Shaping a nanobody against a Salinarimonas glutamine amidotransferase

The surface that this nanobody covered on the Salinarimonas glutamine amidotransferase had three parts: a strand at the N-terminus, the end of a helix early in the chain, and a loop leading into a helix near the C-terminus.

Target sequence: MSEDLHRRIAVLLPDGFADWEVGMLAASAREQFGADIRYLTPTGEDVVSIGGLRARADGRFGEASEAAPDALVVCGSDAWVTGDLDIAPLLRAEYERGTVVAVICAATVQAARAGLFADRAHTSNGRAWLLDVVPGYAGADHYREGGEAVCDRRVVSAPGTAPATFAAETMALLYPGAPGLEETLAMLRAAR

Starting nanobody: QVQLVETGGGSVQAGDSLTLSCAASERVSDMKFLGWYRQVPGKEREPVAALLVGFEIRNYADSVEGRFTISRDNAKNTMYLRMSSLKPEDTAVYYCAALFLNESGRAYVYWGQGTQVTVSS

A model of the two together, with the target as the first chain:
């Protein structure tokens, strides 16, 4: 008897993406569970990370919904704050379709703009920072301090300094009860 | 299609040792995860011992820590559960499980048929 653990993960990478933020998640899901990872950029162009990695896109942000991903994972970049990128409609649409939405670092700005933090526990790079960037966003009274990822009803949010718990919370939503999950989470947590 | 076959179950006395075997139809070195689970009638299947292959990370349920050991023999395509200091509460059907990525990269979990372990006080 066999169980199919196939999952599709769309990872959104704007230019200047923070190398360290999504790698634990993507590598763990791919290596241990064979997840299908698609890396998308704003218009399908190559992007360069903070660390100088050159990433070739598998597609553009506008194509994220076409494969019906199980998770939409948004890597941090200053581009979410300083640029004209707007993925709030995409985040709302995917959340309503049942997709896991995971945002880390400056990507939390887009979830705040999308209204996804309304009545929802969440976190970011800092309470004051998020209020400064998105004044009056819905859900500010549900902000959680603590420095680790926060998960509430299929939305995962994290500071850029918490890639391991970001990966762990997202993996738990993708692979609930799967053989090997708890050992994989232990490995992630050991990375501190 | 991966086949897993457990052997080695039986009836023993409290304090005894028993070793379960799980023979695989594919190389156990090619698995991503190898594990043992157990189930008492009327309860959910619970994890007992686990091996994350490649990283060689082993994990055990609190109730068996220090008494049970998971291992494998790659040449025989077999994994093992060595159980020592057995207690009546270890009585259960024991299942082996493996996570395998096929040639297209898709992950499948395979289960054995189970083997009964009965520990008398």
């Amino acid at each position: 008897m066999s169980e199919d653990l196939h999952r599709r993960i769309a990872v959104l990478l704007p230019d200047g993406f923070a190398d360290w933020e999504v790698g634990m998640l993507a590598a763990s899901a791919r290596e241990q569970f064979g997840a299908d990872i698609r890396y998308l950029t704003p218009t399908g162009e190559d992007v360069v990370s903070i660390g100088g990695l050159r990433a070739r896109a598998d597609g553009r942000f506008g194509e994220a919904s076409e494969a019906a991903p199980d998770a939409l994972v948004v890597c941090g970049s200053d581009a979410w704050v300083t640029g004209d990128l707007d993925i709030a409609p995409l985040l709302r649409a995917e959340y309503e379709r049942g997709t896991v939405v995971a945002v880390i670092c400056a990507a939390t700005v887009q979830a705040a703009r999308a209204g996804l933090f309304a009545d929802r526990a969440h976190t970011s790079n800092g309470r004051a920072w998020l209020l400064d960037v998105v004044p009056g966003y819905a859900g500010a009274d549900h902000y959680r301090e603590g420095g680790e990822a926060v998960c509430d009803r299929r939305v995962v949010s994290a500071p850029g300094t918490a890639p391991a718990t970001f990966a762990a919370e997202t993996m738990a939503l993708l692979y609930p009860g799967a053989p090997g999950l708890e050992e994989t989470l232990a490995m992630l947590r050991a990375a501190r | 299609q991966v086949q897993l076959v457990e052997t080695g179950g039986g009836s023993v006395q409290a304090g005894d040792s028993l070793t379960l075997s799980c023979a695989a139809s594919e190389r156990v070195s090619d698995m991503k995860f190898l594990g043992w689970y157990r189930q008492v009638p009327g309860k959910e299947r619970e994890p007992v011992a686990a091996l994350l292959v490649g990283f060689e990370i082993r994990n055990y349920a609190d109730s068996v820590e220090g008494r049970f050991t998971i291992s494998r023999d790659n040449a025989k395509n077999t994994m093992y559960l060595r159980m020592s200091s057995l207690k009546p509460e270890d009585t259960a059907v024991y299942y082996c499980a493996a996570l395998f990525l096929n040639e297209s990269g898709r992950a499948y979990v395979y289960w054995g048929q189970g083997t009964q372990v009965t520990v008398s006080s």

Residues are numbered sequentially along each chain, without an antibody numbering scheme. Every structure was modelled, and every verdict on binding was a prediction drawn from the modelled interface.

At the start, the nanobody's Ala107, Val109 and Trp111 formed backbone hydrogen bonds with target Leu5, Glu3 and Met1. CDR1 reached target Glu31, Pro179 and Gly180, while CDR2 lay against target Gln32, Glu183 and Met187. Each candidate carried one mutation and was compared with the template, meaning the best design so far.

The I57F candidate, altered in CDR2, scored below the template. Isoleucine had rested against target Met187. Phenylalanine is also hydrophobic, but its ring may have been too bulky there. It could not be placed reliably, so this explanation remained tentative.

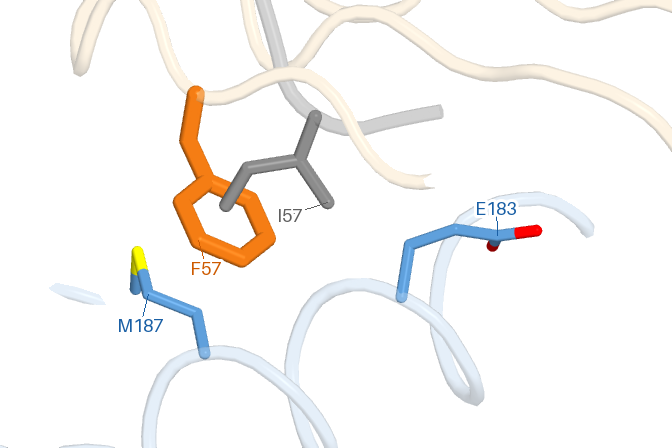
The I57F site, with the old side chain in gray, the new one in orange, and target Glu183 and Met187 in blue. These views use one predicted model apiece and draw its polar contacts as dashes; the text follows the consensus of the predictions, so the two can differ.

In CDR3, R106M was predicted to diminish binding sharply. Arginine had formed a salt bridge with target Asp4 and leaned on target His6. The model gave no dependable position for methionine, but an uncharged side chain could not have kept the salt bridge, which probably contributed to the loss.

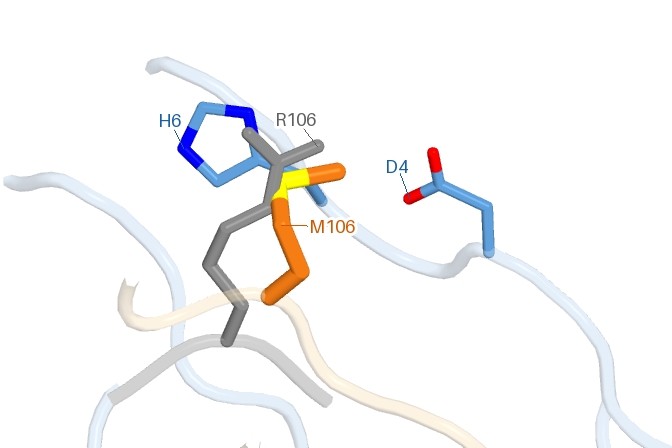
R106M beside target Asp4 and His6.

With F33L, in CDR1, the modelled interface deteriorated greatly. The nanobody's phenylalanine had covered target Pro179 and Gly180, and a proline ring and exposed glycine backbone generally suit a flat aromatic face. Branched leucine may have covered them poorly, although its placement was uncertain.

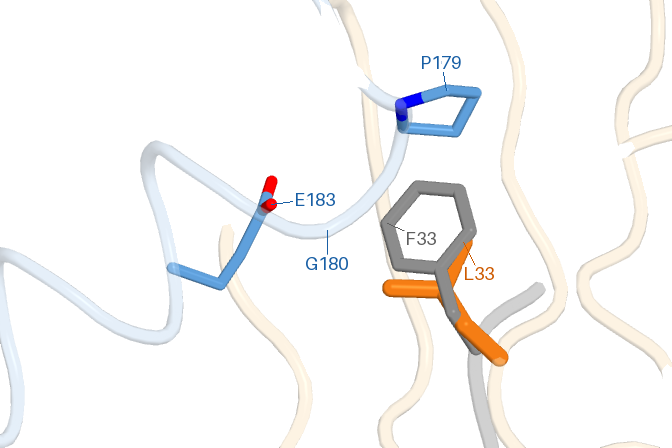
F33L with target Pro179, Gly180 and Glu183.

The CDR2 mutation A50G was predicted to boost binding greatly, and this candidate became the template. Alanine had pressed against target Glu183, whereas glycine hardly reached it, and the nanobody's Asn59 lost its hydrogen bond to the same glutamate. These losses did not explain the gain. Removing the methyl group may have relieved crowding around Glu183.

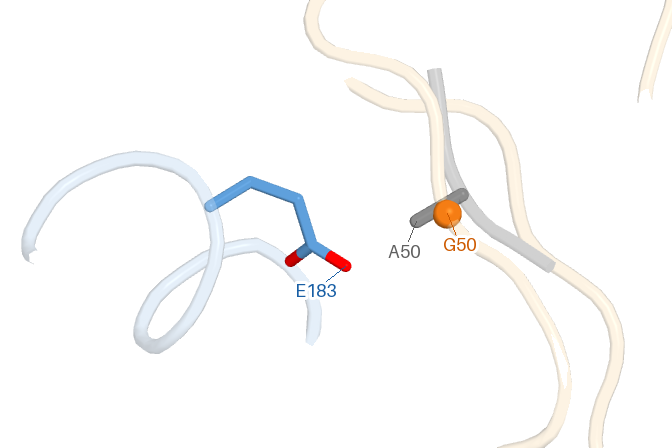
A50G next to target Glu183.

F33Y, in CDR1, scored about level with the template and was not kept. Both rings lay against target Pro179, Gly180 and Glu183. The hydroxyl added no new contact, suggesting that the shared aromatic face did the work.

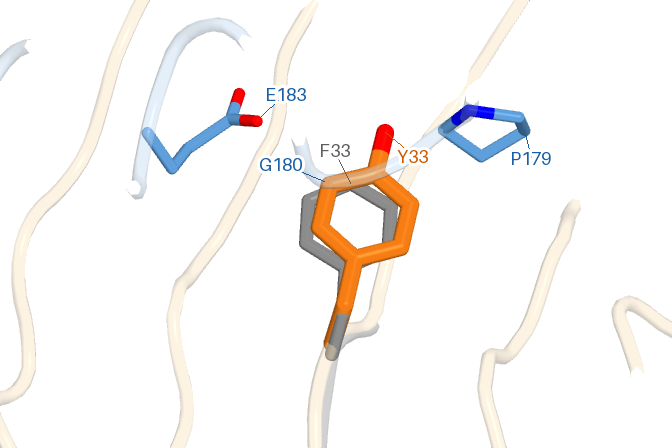
F33Y with target Pro179, Gly180 and Glu183.

The candidate carrying L52K in CDR2 was predicted to bind far worse. Leucine had fitted against target Gln32 and Glu183, and no trustworthy arrangement emerged for lysine. A positive charge might seem suited to a site near glutamates, but this position apparently depended on compact hydrophobic packing, which even polar neighbours can offer through their carbon atoms.

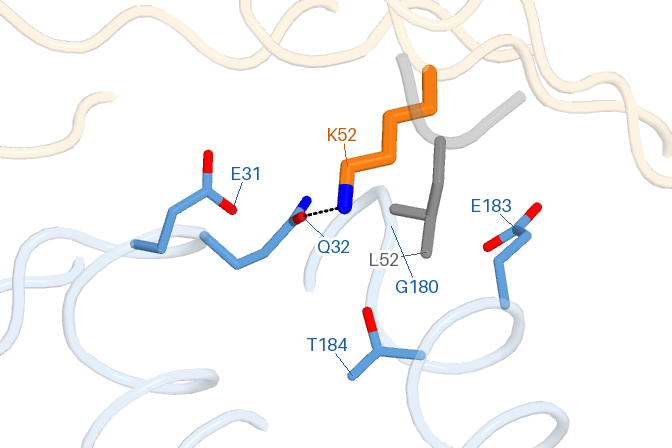
L52K among target Glu31, Gln32, Gly180, Glu183 and Thr184.

V109H, in CDR3, scored far below the template. Valine had made a backbone hydrogen bond with target Glu3 and touched target Leu5 and Pro179. Histidine kept only the proline contact, and a new contact between the nanobody's Leu52 and target Met187 did not compensate. Beta-branched valine favors an extended backbone, so the larger, more polar ring probably disturbed the pairing with the target strand.

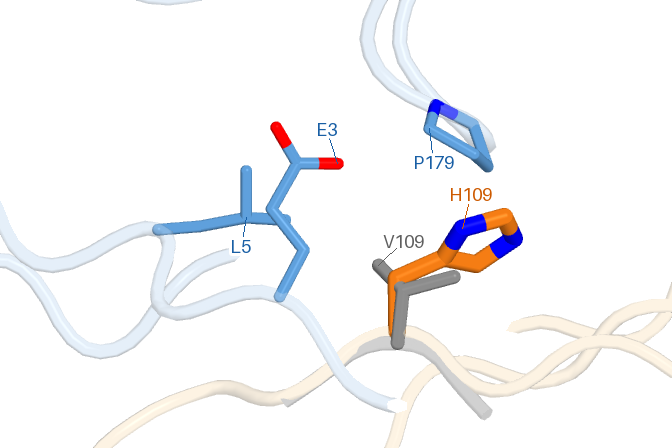
V109H beside target Glu3, Leu5 and Pro179.

With F33W, in CDR1, the modelled interface improved, and the mutation joined A50G in the template. Tryptophan preserved the contacts with target Pro179, Gly180 and Glu183 and added a hydrogen bond to Glu183. The nanobody's Leu52 also reached target Met187. The indole likely suited this patch because it combined a broad aromatic face with an NH donor for the carboxylate.

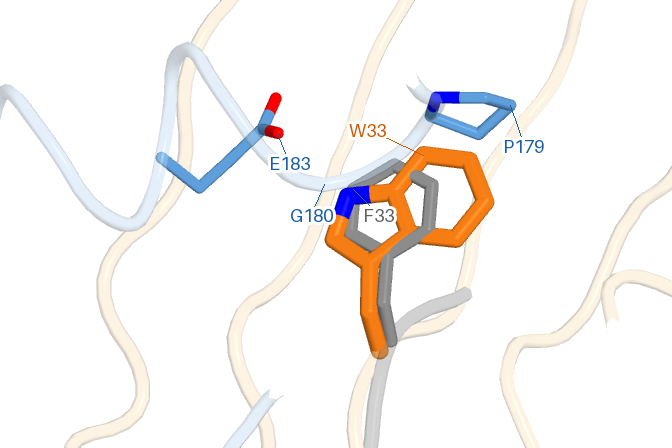
F33W with target Pro179, Gly180 and Glu183.

G50A, which restored the original CDR2 residue, was predicted to diminish binding severely. Alanine again pressed on target Glu183, which glycine had only grazed. Meanwhile, the nanobody's Tyr37 lost contact with target Pro179, and its Leu52 with target Gln32. The methyl group seemed to hold the surfaces apart, and glycine was favored with either phenylalanine or tryptophan at nanobody position 33.

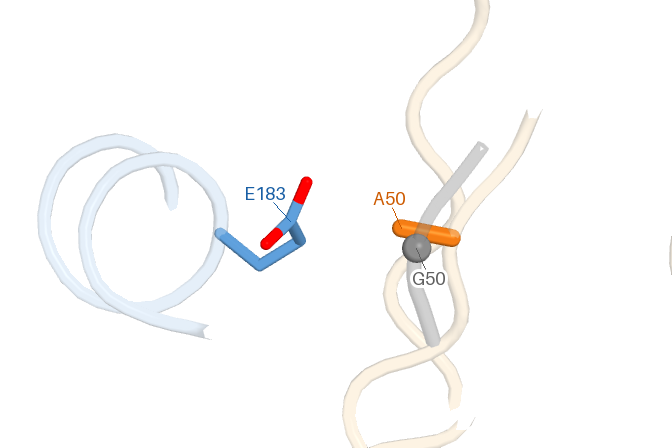
G50A next to target Glu183.

The CDR2 candidate I57E was predicted to bind worse. Glutamate still touched target Met187, as isoleucine had, but a charged group is a poor partner for methionine. Backbone hydrogen bonds from the nanobody's Val109 and Trp111 to target Glu3 and Met1 also disappeared, hinting at a wider shift. Together with I57F, this suggested a preference for a moderately sized aliphatic side chain.

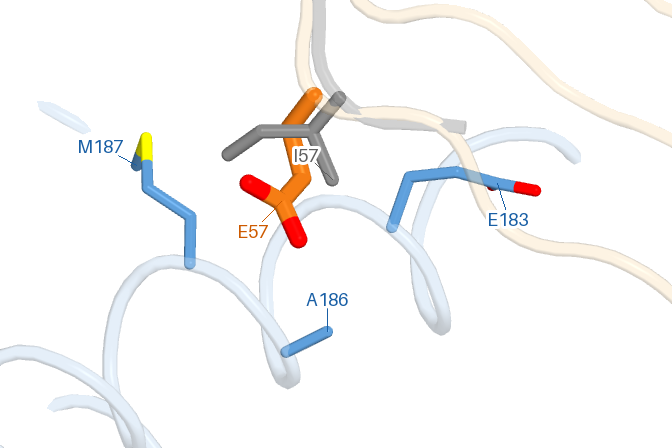
I57E near target Glu183, Ala186 and Met187.

In CDR3, R106N scored below the template. By this stage arginine lay against target His6 and hydrogen-bonded to it, without the earlier salt bridge to target Asp4. The shorter asparagine scarcely met the histidine. Since methionine had also fared poorly, the position appeared to need both length and a polar or charged tip.

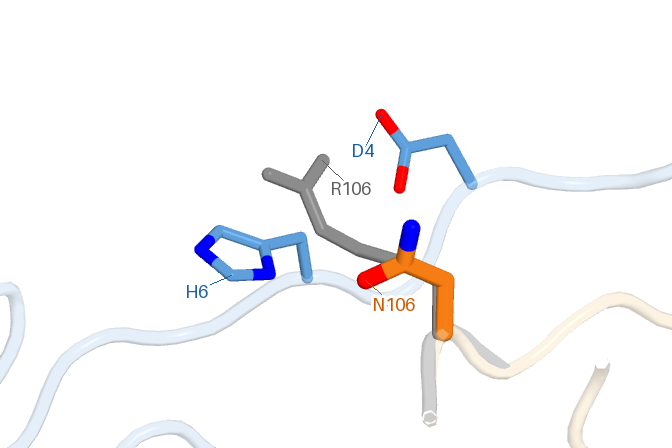
R106N beside target Asp4 and His6.

After the CDR3 mutation L99Y, the modelled interface deteriorated sharply. Leucine had rested on the target's Phe33. Tyrosine kept that contact, reached target Gln32 and Pro179, and hydrogen-bonded to the Gln32 backbone. Elsewhere, the nanobody's Val109 gained a backbone hydrogen bond with target Ser2, while its Tyr37 lost contact with target Pro179. The contacts alone did not account for so large a decline, though the ring may have crowded Tyr37 aside.

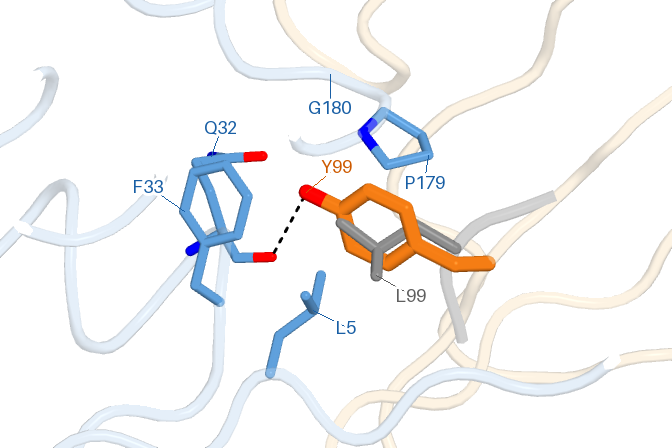
L99Y among target Leu5, Gln32, Phe33, Pro179 and Gly180.

Y108R, also in CDR3, was predicted to diminish binding. Tyrosine had spanned Ser2 and Asp4 on the target strand. Arginine touched only Asp4 and formed no salt bridge despite its opposite charge. Covering the strand with a ring apparently mattered more than bringing a charge near it.

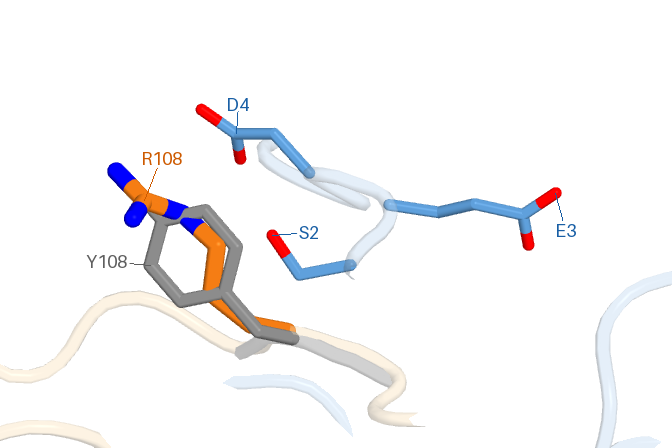
Y108R along target Ser2, Glu3 and Asp4.

The K32T candidate, altered in CDR1, scored below the template. Lysine had lain against target Glu31 and formed a salt bridge with it. Threonine instead contacted target Gln32 and hydrogen-bonded to its backbone. This neutral interaction was probably an inadequate replacement for the charge pair.

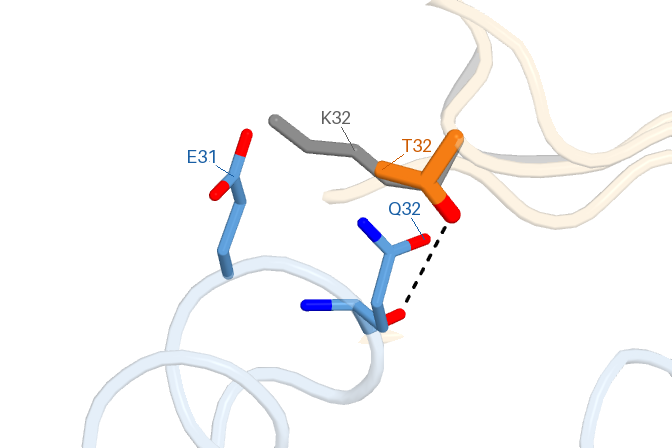
K32T beside target Glu31 and Gln32.

With L99H in CDR3, the nanobody was predicted to bind worse. Histidine retained leucine's contact with target Phe33, added one with target Leu5, and hydrogen-bonded to the backbone of target Pro179. As with tyrosine, extra contacts brought no benefit, perhaps because a rigid ring bearing polar atoms fitted this largely hydrophobic spot less well than leucine.

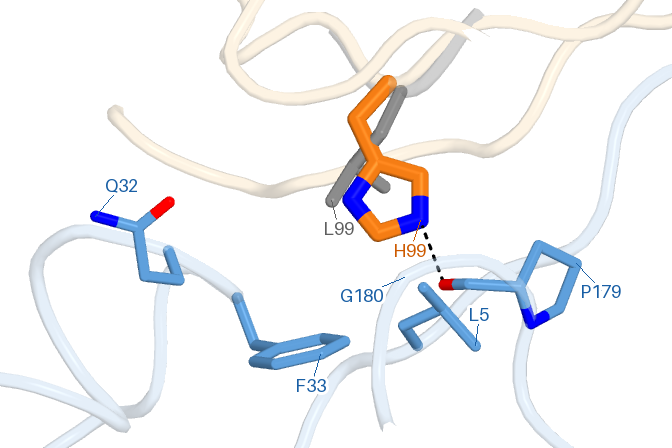
L99H among target Leu5, Gln32, Phe33, Pro179 and Gly180.

The best design overall combined A50G and F33W. It was predicted to bind far better than the starting nanobody, and its interface was modelled with moderate confidence.

Final nanobody: QVQLVETGGGSVQAGDSLTLSCAASERVSDMKWLGWYRQVPGKEREPVAGLLVGFEIRNYADSVEGRFTISRDNAKNTMYLRMSSLKPEDTAVYYCAALFLNESGRAYVYWGQGTQVTVSS

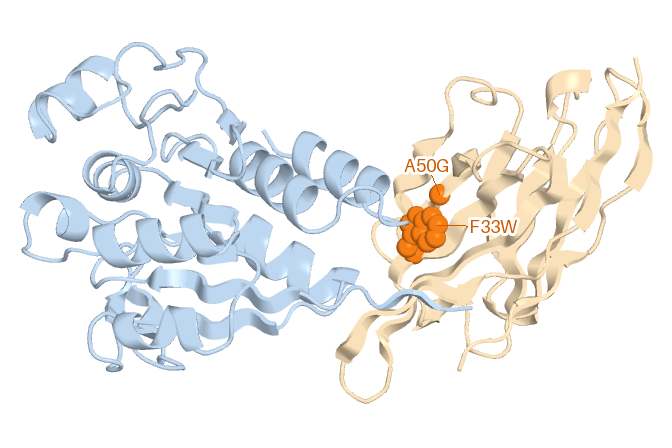
The final complex, with the target in pale blue, the nanobody in pale orange, and side chains that differ from the start as orange spheres.

Against the target's C-terminal loop and helix, the predictions favored an aromatic ring at nanobody position 33, ideally tryptophan, to cover target Pro179 and Gly180 and hydrogen-bond to target Glu183. They also favored glycine at nanobody position 50 and the aliphatic Leu52 and Ile57 against target Met187. At the earlier helix, they favored the nanobody's Lys32 opposite target Glu31 and its Leu99 on target Phe33. Along the N-terminal strand, they favored backbone pairing through the nanobody's Val109, supported by its aromatic Tyr108 and long, polar Arg106.

On the nanobody, the predictions argued against even a methyl group at position 50, leucine at 33, lysine at 52, glutamate at 57, and rings in place of the aliphatic residues at 57, 99 and 109. They also discouraged giving up the charges at 32 and 106 or the ring at 108. Overall, they favored side chains that suited the available space and its chemistry over those that simply made more contacts.